The binder covers a patch of neighbouring strands and loops on a DUF3060 domain-containing protein from Sphingomonadaceae. Much of this surface is glycine, alanine, serine and threonine, with a valine and a few charged side chains among them. The design is a 71-residue minibinder that faces it with two helices.

Target: MMLICTVLATATLSGASAAQTTFEGAGQESRLDCDGGEAHITGASNRITVDGPCELLSVEGAGNIVSVDLSAKSAIRVVGSSNRITWRAPEKARPRISSTGAGNSIRRAQ

Starting design: SDVDTTSTNKKELYIVLKRASKIMKRLLKRGEMNPRAMKEYKKIQRLMKKLKKSVSDDELEELDFNDFDVD

Here is the predicted structure of the unmutated complex.
């Protein structure tokens, strides 16, 4: 499995590979892809599935339900009320977690 | 070792909830608010009202437009 040649060409063409995915909504269901970067979710009562790996998940709002695949070094930041975050990470990796507000739940998925 | 970060966190929380409330009002105007989202909307209004009383109002006093949504 040798992809070294392809990686070199990709690195020189993009120039800006800082993946940052943003979502803003209310009462919506959506699927996002971090592609190794960050996902920023703002809104209320959304159901979001975030494909990873993510280095950062940021959720701001209320009543959002978010499922996320994290990278080995990652962070989760939640500000709001009644947000429910379910995360997965490789092996025994754990994200840094910051939660501000009331009734937020941040749990590792089975 | 006496750092007051609670007031800053409450101010940040209020601002985030107000933004979420504005987004939910968009859904409400389009008639797309389901019962679960409506329940969350009412909860947000109550929480914002409580936070407004406990936060310095220097930056927040102009942002309160929803004084009749609690009930």
């Amino acid at each position: 499995m040798m992809l070294i040649c392809t990686v070199l060409a990709t690195a020189t063409l993009s120039g800006a590979s800082a993946a940052q995915t943003t979502f803003e909504g209310a009462g919506q269901e959506s699927r996002l892809d971090c592609d190794g970067g960050e996902a920023h979710i703002t809104g209320a009562s959304n159901r979001i599935t975030v494909d990873g790996p993510c280095e950062l998940l940021s959720v701001e709002g209320a009543g959002n339900i978010v499922s996320v695949d994290l990278s080995a070094k990652s962070a989760i930041r939640v500000v709001g009320s009644s947000n429910r975050i379910t995360w997965r990470a490789p092996e025994k990796a754990r994200p840094r977690i910051s939660s501000t507000g009331a009734g937020n739940s941040i749990r590792r998925a089975q | 070792s006496d750092v007051d970060t609670t007031s800053t966190n409450k101010k940040e929380l209020y601002i985030v909830l107000k933004r979420a409330s504005k987004i939910m009002k968009r859904l409400l105007k389009r008639g797309e608010m389901n019962p679960r989202a409506m329940k969350e909307y009412k909860k947000i209004q109550r929480l914002m009202k409580k936070l407004k009383k406990s936060v310095s109002d220097d930056e927040l006093e102009e942002l309160d437009f929803n004084d009749f949504d609690v009930d």

Every structure here, and every gain, loss or tie, is estimated by computation rather than measured. Residues belong to the binder unless labelled as the target's.

## Round 1

Q: What do N9Q in helix 1 and A37M in helix 2 do?

A: Together they far outperform the start in silico, and both are kept. A37 only grazes target S45, whereas the longer methionine rests against it. Q9, like N9, just brushes target T100. Methionine's reach may help, but the binder also shifts, so the credit is uncertain.

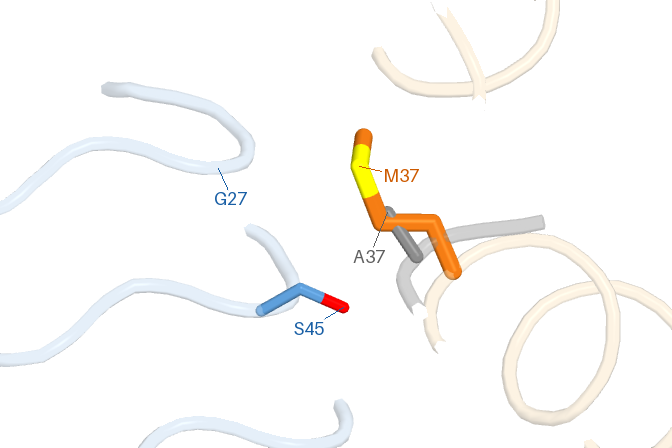
A37M near target G27 and S45, with the old side chain gray, the new one orange and target residues blue. Only one of the repeated predictions is pictured each time, with dashes for its possible hydrogen bonds; the text counts only contacts that most of the models share.

## Round 2

Q: How about E40H, K43Q and L47N in helix 2, with F68Y in a loop?

A: This set ranks worse and is dropped. The binder moves, and H40 adds a hydrogen bond to target S45, but Q43 loses lysine's bond to target S82. N47 gives up leucine's packing against target A102, perhaps costing useful nonpolar contact. Position 68 stays off the interface.

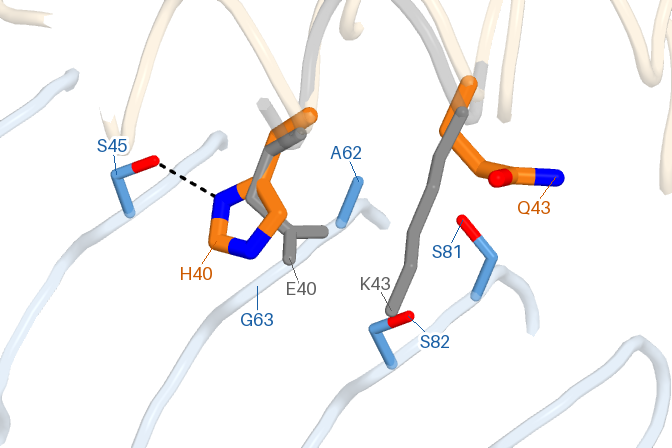
E40H and K43Q with target S45, A62, G63, S81 and S82.

## Round 3

Q: What follows from A20N in helix 1 and M37L in helix 2?

A: The predicted effect is strongly negative, and neither stays. A20 lies against target G61; the larger asparagine also hydrogen-bonds to the backbone of target A44 and E60. The binder repositions, with L37 meeting target A26 instead of S45. New hydrogen bonds may not repay a disturbed fit.

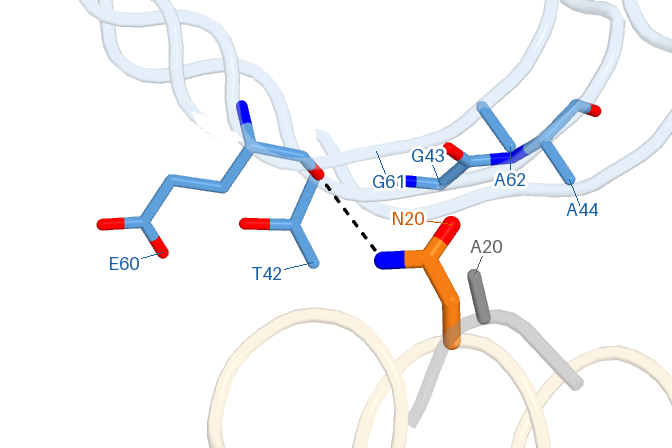
A20N among target T42, G43, A44, E60, G61 and A62.

## Round 4

Q: What if helix 1 takes the shorter side chains of E12D and I23V?

A: The ranking hardly moves, so neither is adopted. D12 loses the salt bridge to target R77 but also escapes the like charge of target E60, changes that may offset each other. V23 still touches target A26 but no longer E24.

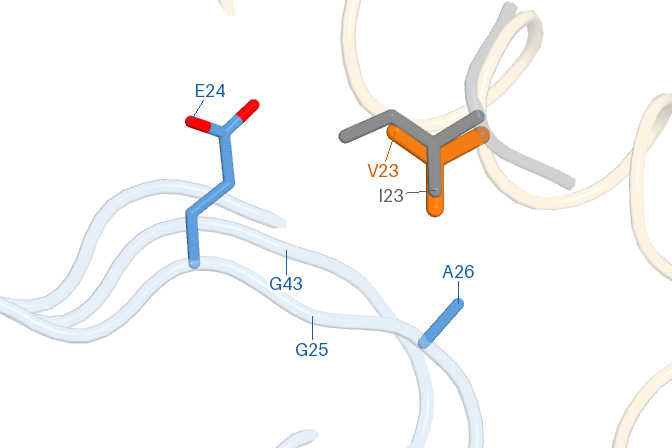
I23V beside target E24, G25, A26 and G43.

## Round 5

Q: How do D2I in a loop, R19K in helix 1 and R36D in helix 2 fare?

A: They rank better, giving a new best design so far. Lysine preserves arginine's salt bridge to target E24 and its contact with target T42. Positions 2 and 36 make no lasting contact before or after, so the interface leaves the gain unexplained.

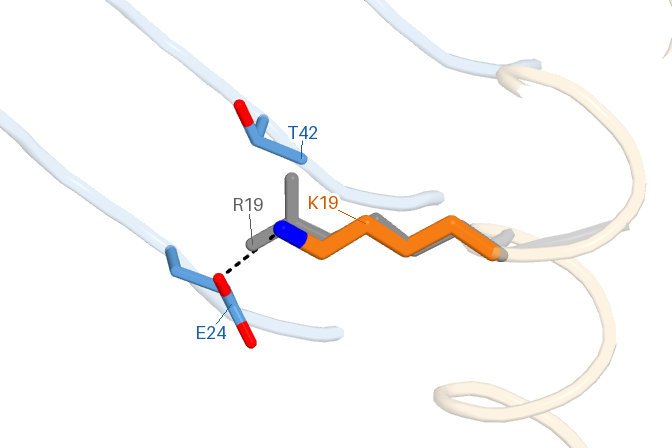
R19K with target E24 and T42.

## Round 6

Q: What happens with L27P in helix 1 and E40G in helix 2?

A: The pair underperforms badly in silico and is discarded. P27 retains little of leucine's contact with target A26, and G40 loses glutamate's hold on target A62 and G63. Proline and glycine also tend to destabilize helices, which may compound the damage.

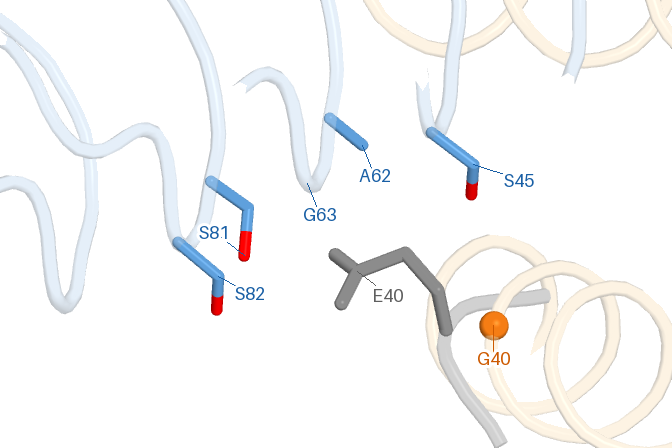
E40G near target S45, A62, G63, S81 and S82.

## Round 7

Q: And A20T in helix 1 with E40H in helix 2?

A: The predicted effect is positive, and both carry forward. A20 by now only skims the target, while threonine settles against target G61, plausibly filling a small gap. H40 keeps contact with target G63 but not A62. E40H also appears in round 2's losing set, so its company seems to matter.

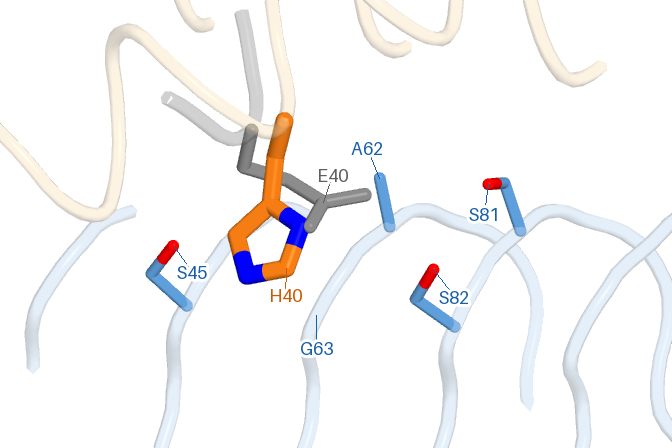
E40H near target S45, A62, G63, S81 and S82.

## Round 8

Q: What comes of L17F in helix 1 and D36E in helix 2?

A: The result is about level, and the design stays unchanged. Phenylalanine extends leucine's contact from target G80 to S81, while E36 loses a faint touch on target S45. There seems to be room for a ring at 17, without evident reward.

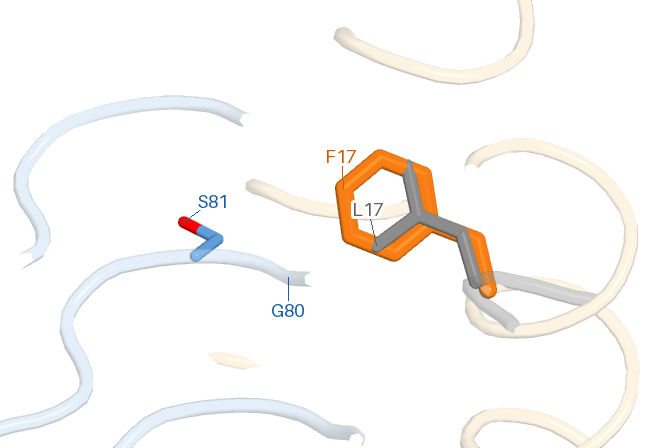
L17F against target G80 and S81.

## Round 9

Q: How does helix 2 respond to K43E and I44V?

A: The predicted effect is neutral, and both are left behind. E43 gives up the hydrogen bond to target S82, and the shorter V44 only grazes target A62, where isoleucine sits snugly. Neither contact appears essential.

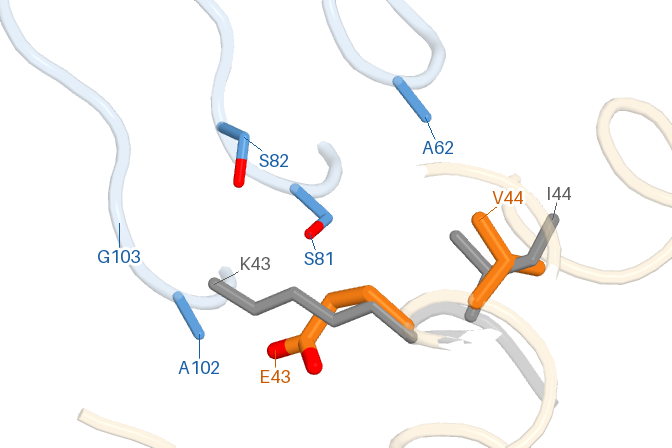
K43E and I44V with target A62, S81, S82, A102 and G103.

## Round 10

Q: What about E12I, L13I and V16T, all in helix 1?

A: They rank far worse and are rejected. No reliable placement emerges, so the new contacts are unknown. All the original residues touch target V79, with E12 also pairing with target R77 and L13 reaching target G80, T100 and G101. Altered branching and a hydroxyl at 16 may spoil this close fit.

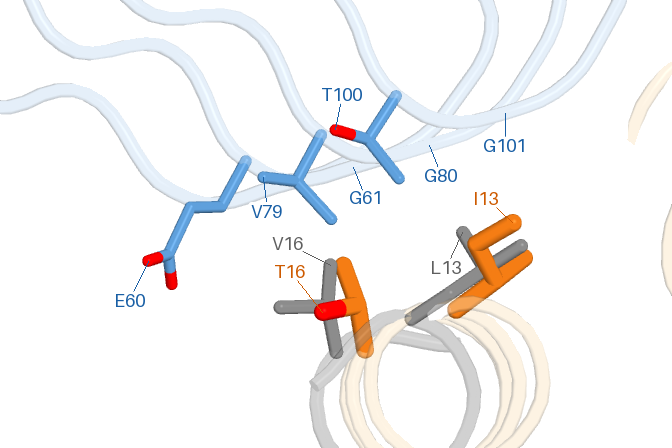
L13I and V16T with target E60, G61, V79, G80, T100 and G101.

## Round 11

Q: Where do L13R and I23L in helix 1, plus L47E in helix 2, lead?

A: The design ranks much worse, and none is retained. R13 hydrogen-bonds to the backbone of target G101 but abandons leucine's wider packing. In the displaced binder, L23 meets target T42 and G43 instead of E24, and E47 scarcely reaches target A102. Charges may be poor substitutes for leucine on these uncharged patches.

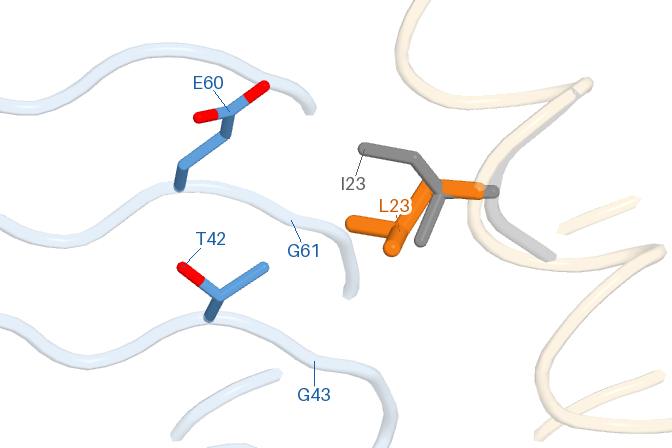
I23L near target T42, G43, E60 and G61, with the old binder laid onto the new pose.

## Round 12

Q: What is the effect of V16A in helix 1 with K43L and L47K in helix 2?

A: It is sharply negative in silico, so all are dropped. The binder cannot be placed with confidence. Alanine may be too small to span target E60 and V79 as valine does, and lysine may suit target A102 poorly. Losing K43's hydrogen bond is a weaker suspect, given round 9.

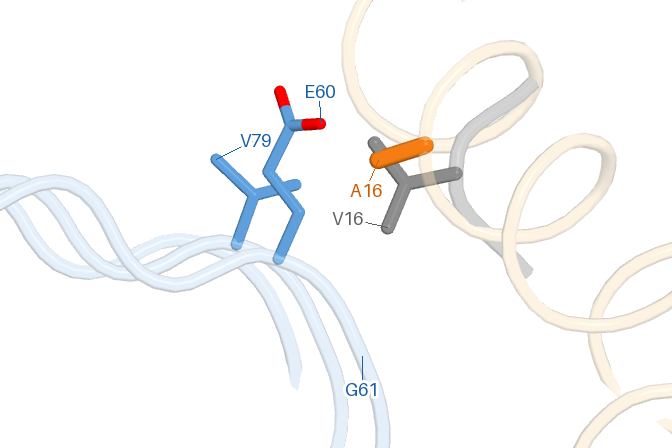
V16A with target E60, G61 and V79.

## Round 13

Q: How about T5L in a loop, with I15R, K22H and M24F in helix 1?

A: These outperform the best design so far in silico and are kept. L5 turns a slight touch on target T100 into packing. Position 15, previously out of contact, now forms a salt bridge with target E60, though near the like-charged target R77. F24 takes over methionine's place against target A44, and position 22 stays clear. The added contacts may help, but no edit is isolated.

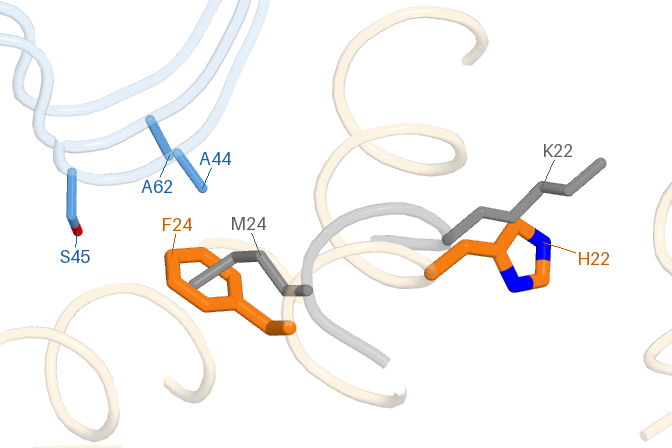
M24F and K22H, shown with target A44, S45 and A62.

## Round 14

Q: What do S7V in helix 1 and K43E in helix 2 change?

A: They rank about the same and are not taken up. Neither residue at 7 engages the target. E43 again forfeits the bond to target S82, further suggesting that it is dispensable.

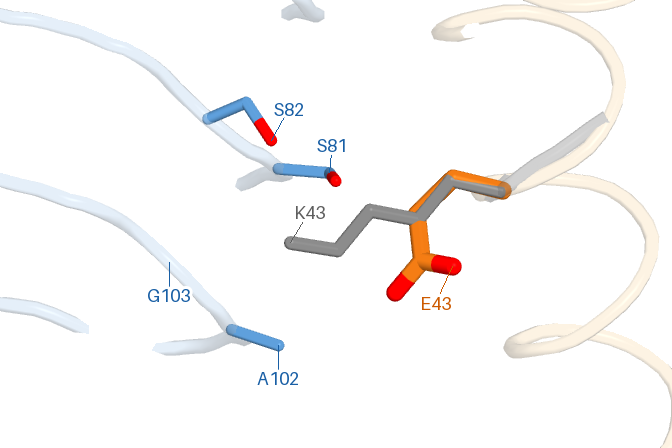
K43E near target S81, S82, A102 and G103.

## Round 15

Q: And I44V in helix 2, with N66A and V70L in a loop?

A: In silico it is a tie, so the design stands. Either side chain at 44 only brushes target A62 and S81, and the loop positions remain out of contact, consistent with little change.

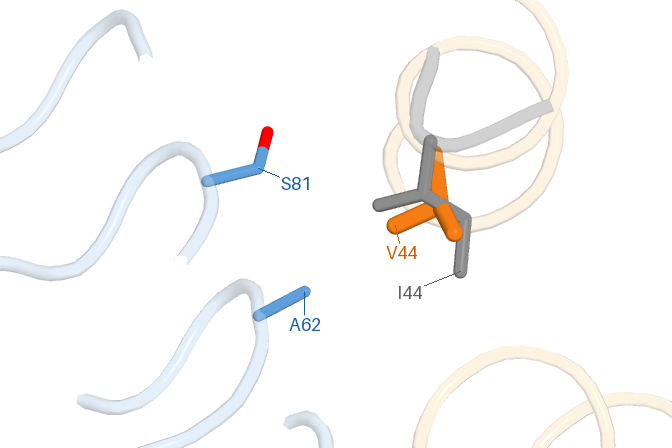
I44V beside target A62 and S81.

## Round 16

Q: What results from F24L in helix 1 and D67A in a loop?

A: The predicted effect is negligible, and neither is kept. Leucine covers target A44 as phenylalanine does, so a ring seems unnecessary. Position 67 stays away from the target. M37 loses contact with target S45 as D36 gains a hydrogen bond there.

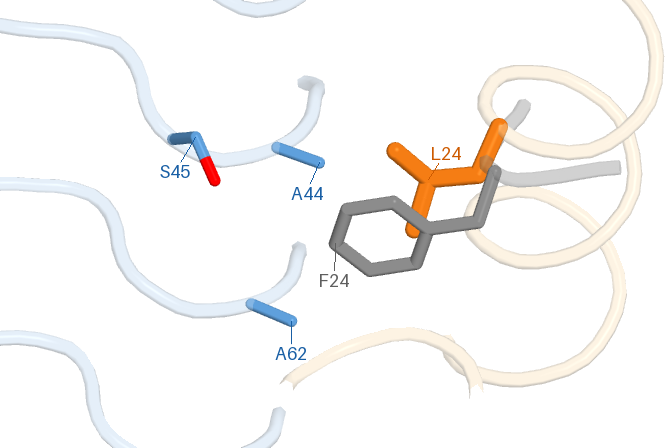
F24L with target A44, S45 and A62.

## Round 17

Q: What of L13H and L27Y in helix 1, with M37L and L47N in helix 2?

A: The set falls far down the ranking and is discarded, with no dependable model of the complex. It replaces the leucines against target G101, A26 and A102 with more polar residues and shortens the side chain facing target S45. Lost nonpolar packing is a plausible cause, though blame cannot be divided.

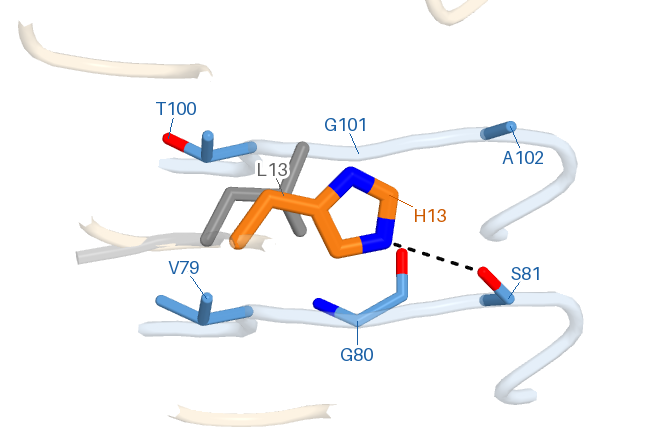
L13H near target V79, G80, S81, T100, G101 and A102.

## What this target favors

The overall best comes from round 13 and combines the edits of rounds 1, 5, 7 and 13. It ranks far better than the start, with a confidently predicted interface.

Final design: SIVDLTSTQKKELYRVLKKTSHIFKRLLKRGEMNPDMMKHYKKIQRLMKKLKKSVSDDELEELDFNDFDVD

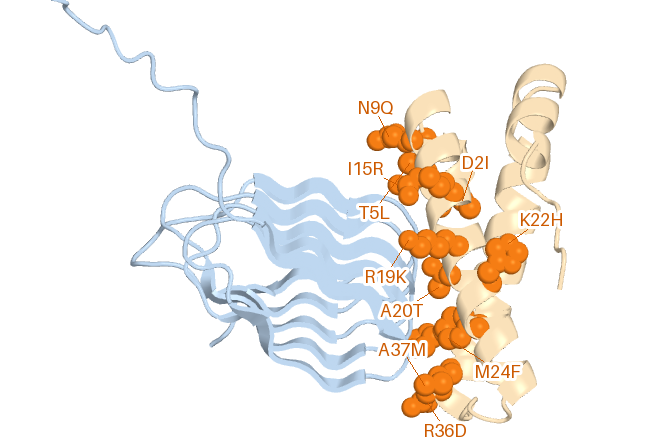
The final complex, with the target pale blue, the binder pale orange and side chains that differ from the start as orange spheres.

The predictions favor nonpolar side chains laid over the target's small residues: L13 across target G80, T100 and G101, V16 on target E60 and V79, and L47 on target A102. Every set changing these ranks worse, although none changes alone. Further packing comes from L5 on target T100, L17 on target G80, L27 on target A26, and a sizeable hydrophobic residue at 24 on target A44.

The improving sets also place a compact threonine at 20 against target G61, methionine at 37 by target S45 and histidine at 40 by target G63. Positive charges at 15 and 19 complement target E60 and E24, while positions 43 and 44 appear forgiving.

The predictions argue against proline or glycine in the contacting helices, and against trading the interface leucines for polar or charged residues, even when a new hydrogen bond comes with the trade.